The starting design was a 94-residue helical minibinder that lay with its fourth helix against YhcF, a GntR-family DNA-binding transcriptional regulator from Bacillota.

Target sequence: MTSDFNEGLTIYRQIALTIEDSILEGILKPEERLSSLRESAVEMEVNINTIMKAYHLLESENILIKKRGLGFFVSPDSIDIIQQKRRKVFFQQTLPNISKTMKLLGIQVDELIHSLKKEP

Starting binder: QESSSERRAFAQRMLNIFKRWLERLRRELPMSDDDRKRIRRLLKRLDLDNPREVGRKILRIFAKHVRENGGDKRTRRRMLRAKIRLALLARAVQ

In silico complex, binder last:
Amino acid sequence: MTSDFNEGLTIYRQIALTIEDSILEGILKPEERLSSLRESAVEMEVNINTIMKAYHLLESENILIKKRGLGFFVSPDSIDIIQQKRRKVFFQQTLPNISKTMKLLGIQVDELIHSLKKEP
Amino acid sequence: QESSSERRAFAQRMLNIFKRWLERLRRELPMSDDDRKRIRRLLKRLDLDNPREVGRKILRIFAKHVRENGGDKRTRRRMLRAKIRLALLARAVQ
């Protein structure tokens, strides 16, 4: 079995992540209707089952809402849900990995803070 | 079964489609001459060696325009498609 970590994210997970980023960036707005599975498959040139898996993953996390007969919509709570999930991953995984790298490179916390204050 | 040559040919086709999409978007959006020039230079650098890095720089310029001008639904949908195509292109060249 090919692992996602060895080959990167599966296609449907990459699509789901991109949709989340687009919600955070304002490209997809809360309560907005997404293209149908068929429309999205044509527009993105991706197998319709792959789009379905991406949409279902986001629905299972309450980021998208399926309204019967109307399609999939961005949840009004989507931004909060995505932010809470991403914050948890950041503090539990990303930050510890950065700390390990800083130790290896001899980077002090004050150096990191100074660098972060220069970036908006 | 896909050979290495076939995967590279597929990735090149995706890159060409992506560049064509970005060029059309560059011409249609009312952005500054400086941003248009920067996108054109970045499009020349976009190849199979670093599609994620260069592609993200281009999309960041477009995203700035969308944030600053409130981007209509048509433009926002085109941005979503471009972002997804970049993600798929980056996967294809791994």

All structures and effects on binding here were computed, so treat them as plausible guesses rather than measurements.

At one end of the interface, the binder's Arg76 formed a salt bridge with target Glu32 and a hydrogen bond to the backbone of target Ile27. Binder Met79 and Leu80 covered target Ile27 and Leu28, while binder Lys83 lay across target Thr18 and Ile27 and paired with Glu25. Further along, binder Ile84 sat among target Ile15, Thr18 and Met44, and binder Arg81 and Arg85 met target Glu43 and Glu45. Binder Arg91 rested on target Thr10, Ile11 and Gln14. A script chose the replacements, all in the binder, and each step was built on and compared with the best design so far, called the reference.

In step 1, L88S with R91D did not appreciably alter predicted binding. Leu88 had only grazed the target, so serine had little to lose. Asp91 kept target Ile11 but let go of Thr10 and Gln14. Elsewhere, binder Arg52 gained a salt bridge to target Glu7 and binder Arg56 a hydrogen bond to target Ser3, perhaps in compensation. The start remained the reference.

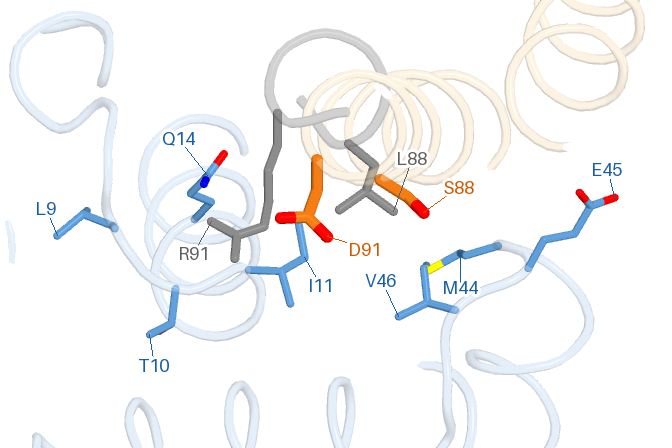
R91D and L88S, with old side chains gray and new ones orange, beside target Thr10, Ile11, Gln14 and Val46 in blue. Only one of the repeated predictions is pictured each time, with dashes for its possible hydrogen bonds; the text counts only contacts that most of the models share.

Step 2 combined R76I, A87H and L88Y, and the computed verdict was neutral for binding. Ile76 lost the arginine's contacts, His87 hydrogen-bonded to target Ser35, and Tyr88 reached target Leu28, Ser35 and Tyr55. The binder had adopted a different pose, so the tie said little about these side chains in the original one. None was kept.

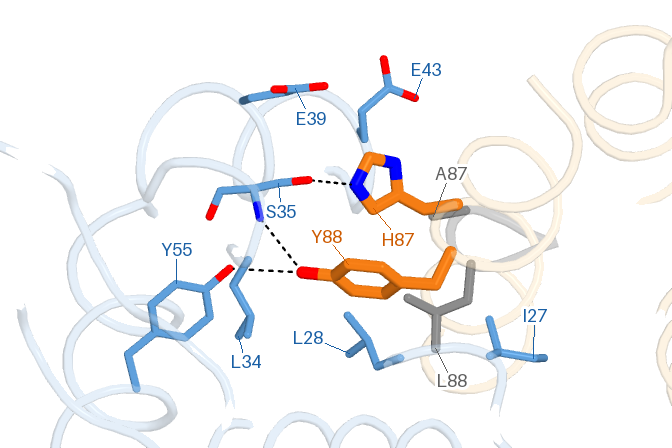
L88Y and A87H near target Leu28, Ser35 and Tyr55, with the old binder laid onto the new pose.

The predicted affinity conferred by I84V and R91K in step 3 roughly equalled that of the reference, which stayed in place. Valine, although smaller, still reached target Ile15, Thr18 and Met44. Lys91 retained the positive charge and the contacts with target Thr10 and Ile11, losing Gln14. These conservative replacements apparently preserved what mattered.

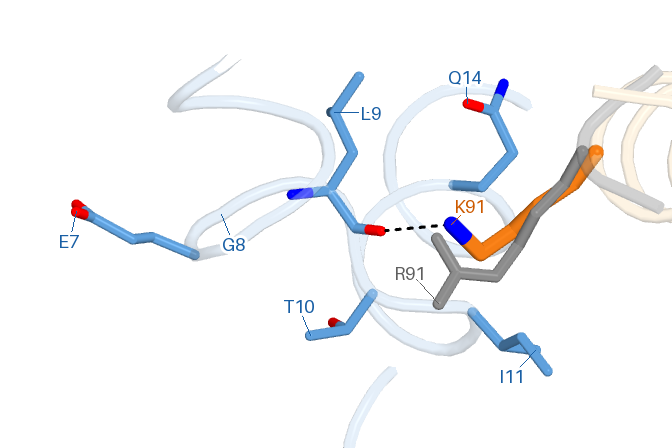
R91K beside target Thr10, Ile11 and Gln14.

Against the target, the K83M, A90V and R91D form in step 4 was predicted to perform worse than the reference. Met83 lay against target Thr18, Asp21 and Ser22 but, being uncharged, could not keep the salt bridge to Glu25. Val90 made no lasting contact, and Asp91 only skimmed target Thr10 and Ile11. Since R91D had been tolerated in step 1, the lost bridge was the likelier cause.

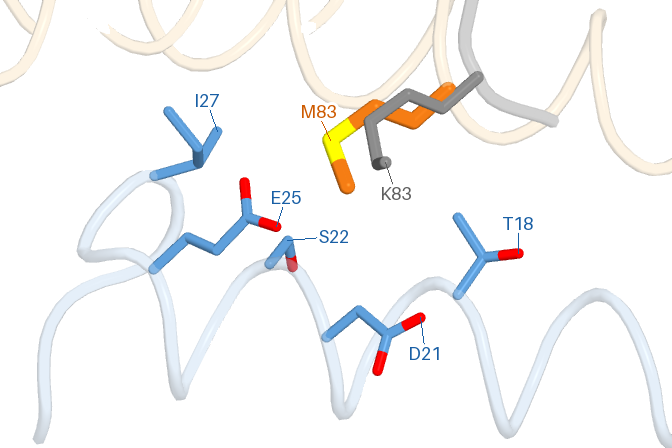
K83M among target Thr18, Asp21, Ser22 and Glu25.

The model estimated that I84A with L88F, step 5, greatly diminished binding. It could not place the binder reliably, leaving no new contacts to interpret. Alanine may have been too short to cover target Ile15 and Met44, or phenylalanine too bulky beside target Ile11 and Val46.

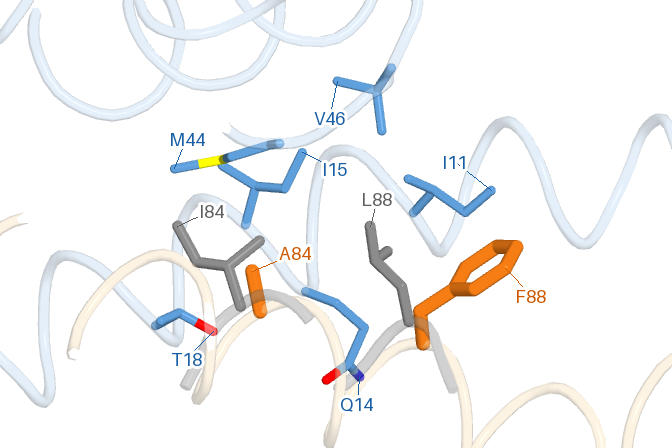
I84A and L88F with target Ile11, Ile15, Met44 and Val46.

Relative to the reference, R76D and K83L in step 6 sharply weakened the predicted association. No dependable arrangement of the complex emerged. The old side chains had paired with target Glu32 and Glu25, so a reasonable inference was that both attractions vanished, with Asp76 possibly repelling Glu32 as well.

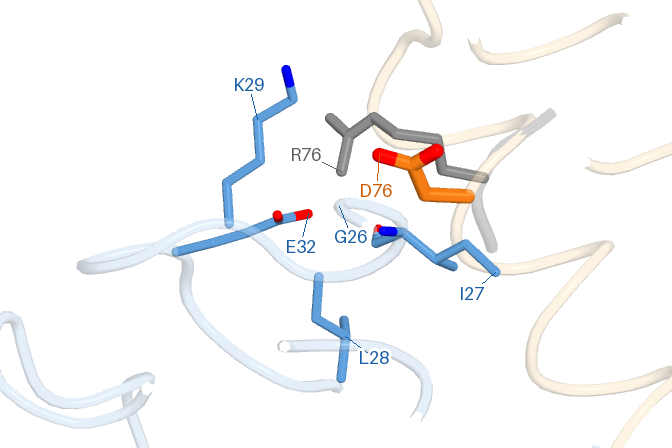
R76D near target Ile27, Lys29 and Glu32, with the variant laid onto the earlier design's pose.

In step 7, M79L with R91N boosted predicted binding. Leu79 covered target Ile27 as methionine had, and Asn91 held only target Ile11 of the arginine's partners. The contacts did not explain the gain, although less flexible side chains generally cost less to immobilize at an interface. Both replacements went into the new reference.

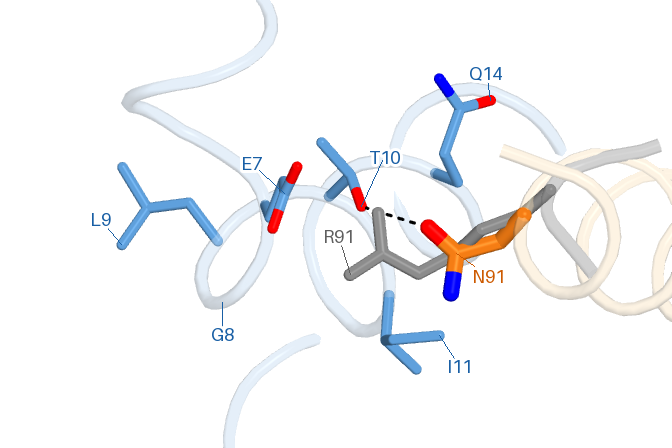
R91N beside target Thr10, Ile11 and Gln14.

Step 8 brought Q1G, K83M and N91D, and the computed verdict was strongly destabilizing for binding. The binder's placement became uncertain. Its Gln1 had made no lasting contact, which pointed toward the loss of the bridge from Lys83 to target Glu25, the new charge beside target Ile11, or both.

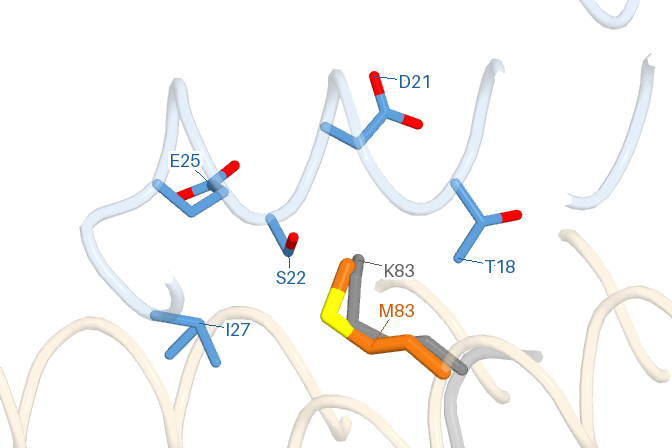
K83M with target Thr18, Glu25 and Ile27.

The predicted affinity conferred by L79R, K83S and A87G in step 9 trailed far behind that of the reference. Arg79 stayed on target Ile27 and took over the pairing with Glu25, while Ser83 merely brushed target Thr18. A bridge from another position was thus not enough here. The lysine's long nonpolar stem may have mattered too, and Gly87, hardly touching target Gln14, may have loosened the helix.

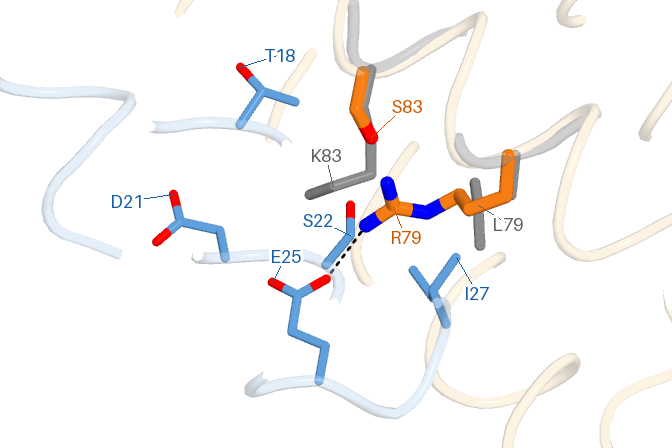
K83S and L79R beside target Thr18, Glu25 and Ile27.

The Q1R, K73Q and N91G form in step 10 performed worse than the reference in the prediction. Arg1 stayed clear of the interface, and Gln73 gained a hydrogen bond to target Glu32, but Gly91 lost hold of target Ile11. That loss, or glycine's poor helix propensity, plausibly outweighed the new bond.

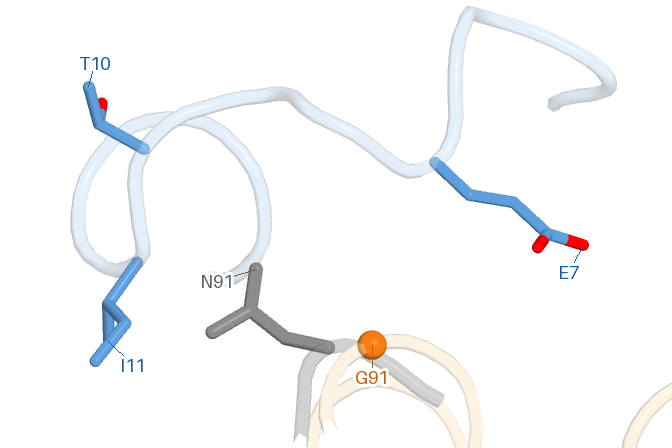
N91G near target Glu7, Thr10 and Ile11.

For step 11, the model estimated that R77L, L79Q and N91D diminished binding. Leu77 made only glancing contact with target Leu28 and Ser35. Gln79 still met target Ile27, but offered a polar amide to a hydrophobic side chain, and Asp91 slipped off target Ile11. Either could have contributed, as could removing a positive charge near an acidic surface.

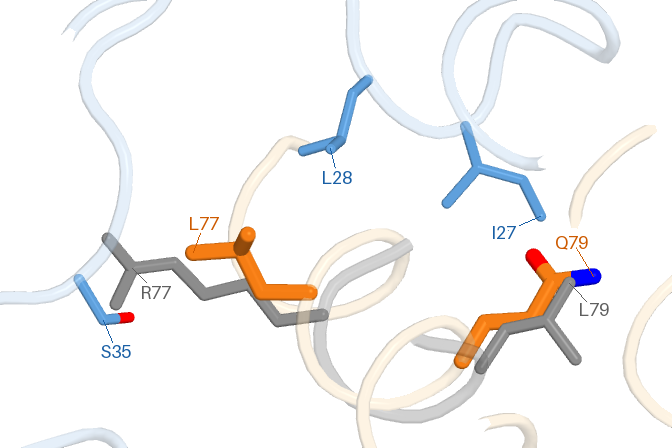
R77L and L79Q with target Ile27, Leu28 and Ser35.

Relative to the reference, R81Q and Q94S in step 12 left the modelled association about the same, and neither was kept. Gln81 stayed against target Glu43 and added a hydrogen bond to it, while binder position 94 remained out of contact. A neutral polar side chain therefore seemed adequate at 81.

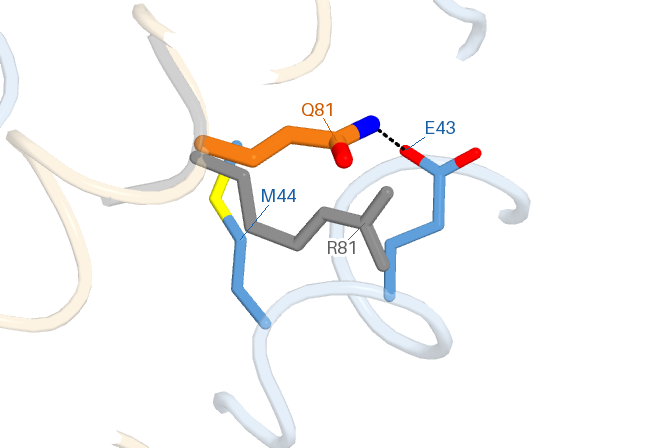
R81Q beside target Glu43 and Met44.

In step 13, F10H, I84L and L88S boosted predicted binding. Leu84 kept the same target partners, Ile15, Thr18 and Met44. Ser88 exchanged the leucine's contacts with target Ile11 and Val46 for a hydrogen bond to the backbone of Met44, and His10, on the binder's first helix, just reached target Glu45. The bond may have helped, as it had not appeared with L88S in step 1, but no replacement was isolated. All three were carried forward.

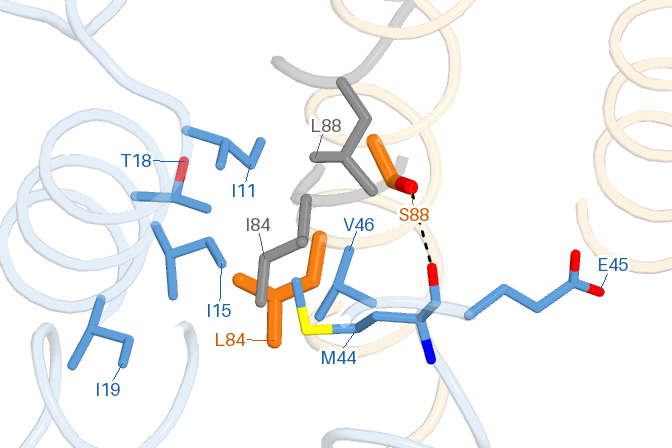
I84L and L88S among target Ile15, Thr18, Met44 and Val46.

Step 14 paired R85I with A87E, and the computed verdict was stabilizing for binding. Ile85 gave up a hydrogen bond to the backbone of target Glu43, and Glu87 touched the target as lightly as alanine had. The gains appeared elsewhere: binder Arg13 formed a salt bridge with target Glu45, binder Met14 settled against that same residue, and binder Ser88 closed onto target Met44. Removing the long arginine perhaps let the first helix approach. This became the reference.

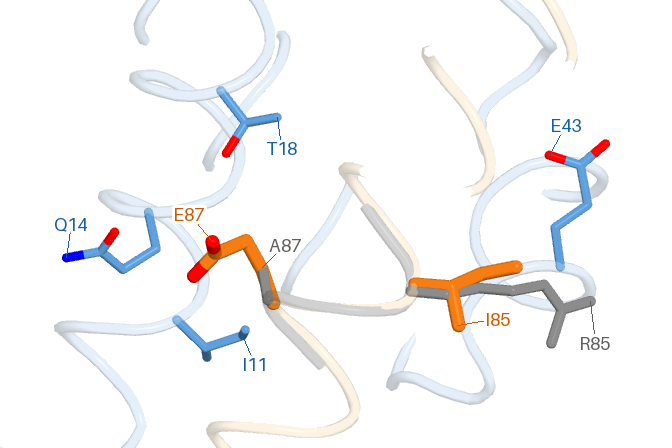
A87E and R85I with target Ile11, Gln14, Thr18 and Glu43.

The expected affinity with M14R and W21R in step 15 about matched that of the reference. Arg14 hydrogen-bonded to the backbone of target Glu45 but lost the methionine's contact with target Met44. Arg21 reached the backbone of target Glu43, where tryptophan had made no steady contact. Gains and losses may have cancelled, and the reference was unchanged.

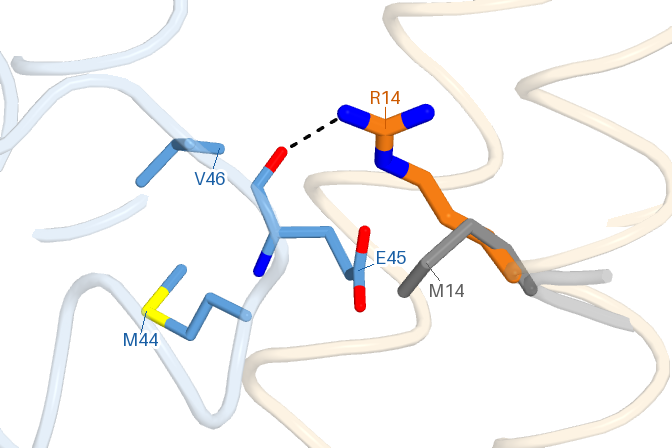
M14R beside target Met44, Glu45 and Val46.

Against the target, the K73R, L79F and K83F form in step 16 was predicted to perform far worse than the reference. The complex could not be modelled with confidence. Phe83 had no charge to offer target Glu25, and the aromatic rings a helical turn apart may have crowded target Ile27.

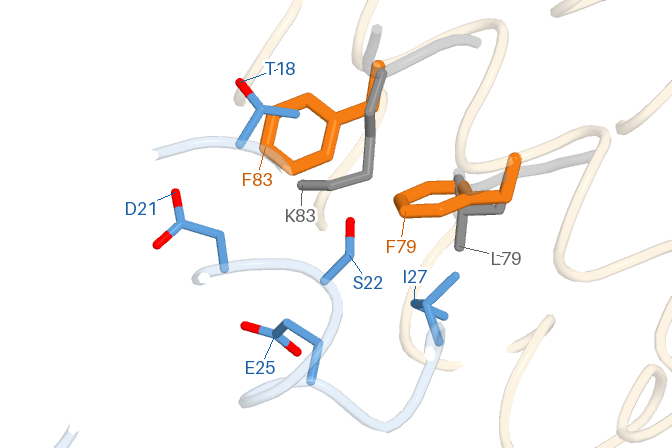
K83F and L79F near target Thr18, Glu25 and Ile27.

The model estimated that L80K, R81Q and N91E, step 17, greatly diminished binding. It found no trustworthy position for the binder. R81Q had been tolerated in step 12, so suspicion fell on Lys80, which put a charge where leucine had covered target Leu28, and on the acidic Glu91 near target Ile11.

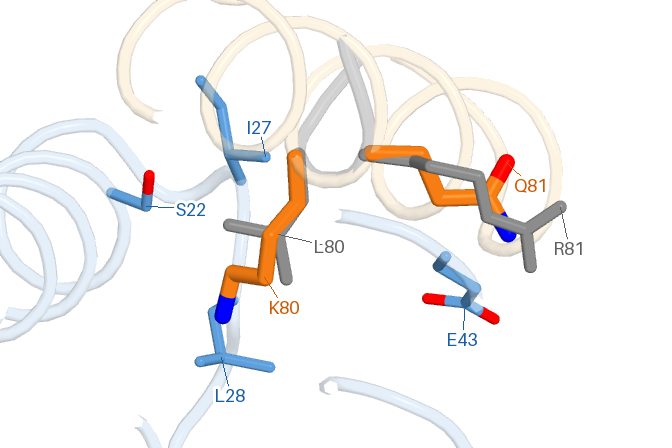
R81Q and L80K near target Leu28 and Glu43, with the variant laid onto the earlier design's pose.

Relative to the reference, W21R, R67F and E87V in step 18 strengthened the predicted association. Arg21 lay against target Glu43 and hydrogen-bonded to its backbone. Phe67 covered target Gly26 and Ile27, whereas arginine had scarcely reached Glu25, and Val87 fitted against target Gln14 and Thr18. Binder His10 and Ile17 also engaged target Glu45, although binder Leu84 drew away from target Ile15 and binder Ser88 sat less snugly on target Met44. W21R had brought no net gain in step 15, so the new nonpolar contacts were a plausible, unproven explanation. All three were kept.

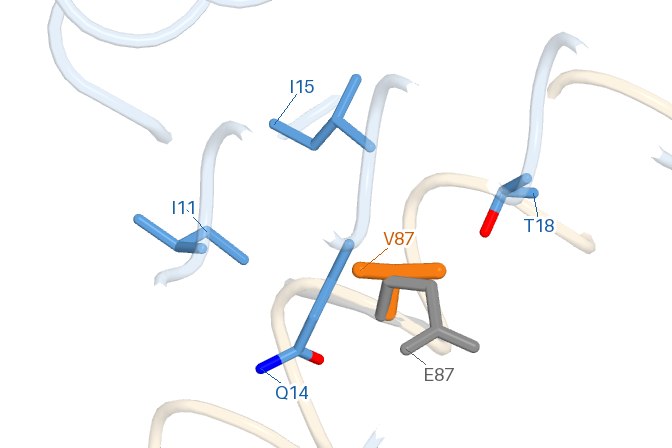
E87V with target Ile11, Gln14, Ile15 and Thr18.

That design was the best overall, with a confidently modelled interface and predicted binding far better than the start. It carried F10H, W21R, R67F, M79L, I84L, R85I, A87V, L88S and R91N.

Final binder: QESSSERRAHAQRMLNIFKRRLERLRRELPMSDDDRKRIRRLLKRLDLDNPREVGRKILRIFAKHVFENGGDKRTRRRLLRAKLILVSLANAVQ

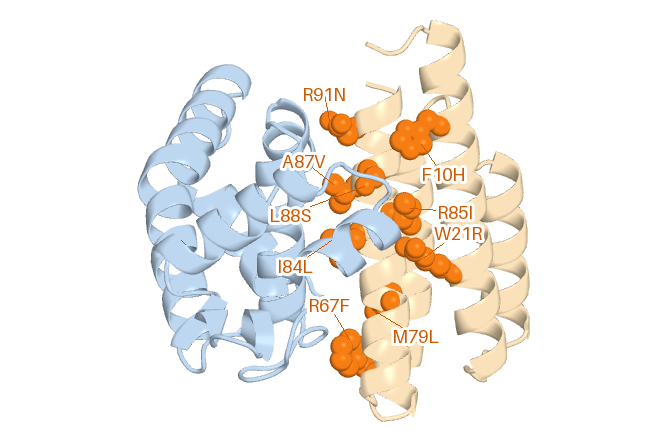
The whole final complex, with the target pale blue, the binder pale orange and side chains that differ from the start as orange spheres.

The predictions favored a fourth helix with a nonpolar core flanked by positive charges. In the best binder, Leu79 and Leu80 covered target Ile27 and Leu28, helped by binder Phe67, while medium-sized aliphatic residues at binder positions 84, 85 and 87 covered the surface around target Thr18 and Met44. Binder Lys83 paired with target Glu25, and binder Arg76 and Arg77 with target Glu32. Arginine or glutamine suited position 81 opposite target Glu43, and small neutral polar residues served at 88 and 91. The first helix extended the interface, with His10, Arg13, Met14 and Ile17 around target Glu45 and binder Arg21 on target Glu43.

Because replacements always came in groups, the warnings are inferences. The most consistent was to keep binder Lys83, since every variant without it was predicted to bind worse. The predictions also disfavored combinations with an acid at binder position 76, polar or charged residues at 79 or 80, aromatic rings at both 79 and 83, alanine at 84, or glycine within the fourth helix. Once Asn91 was in place, every variant with an acid there fared worse too.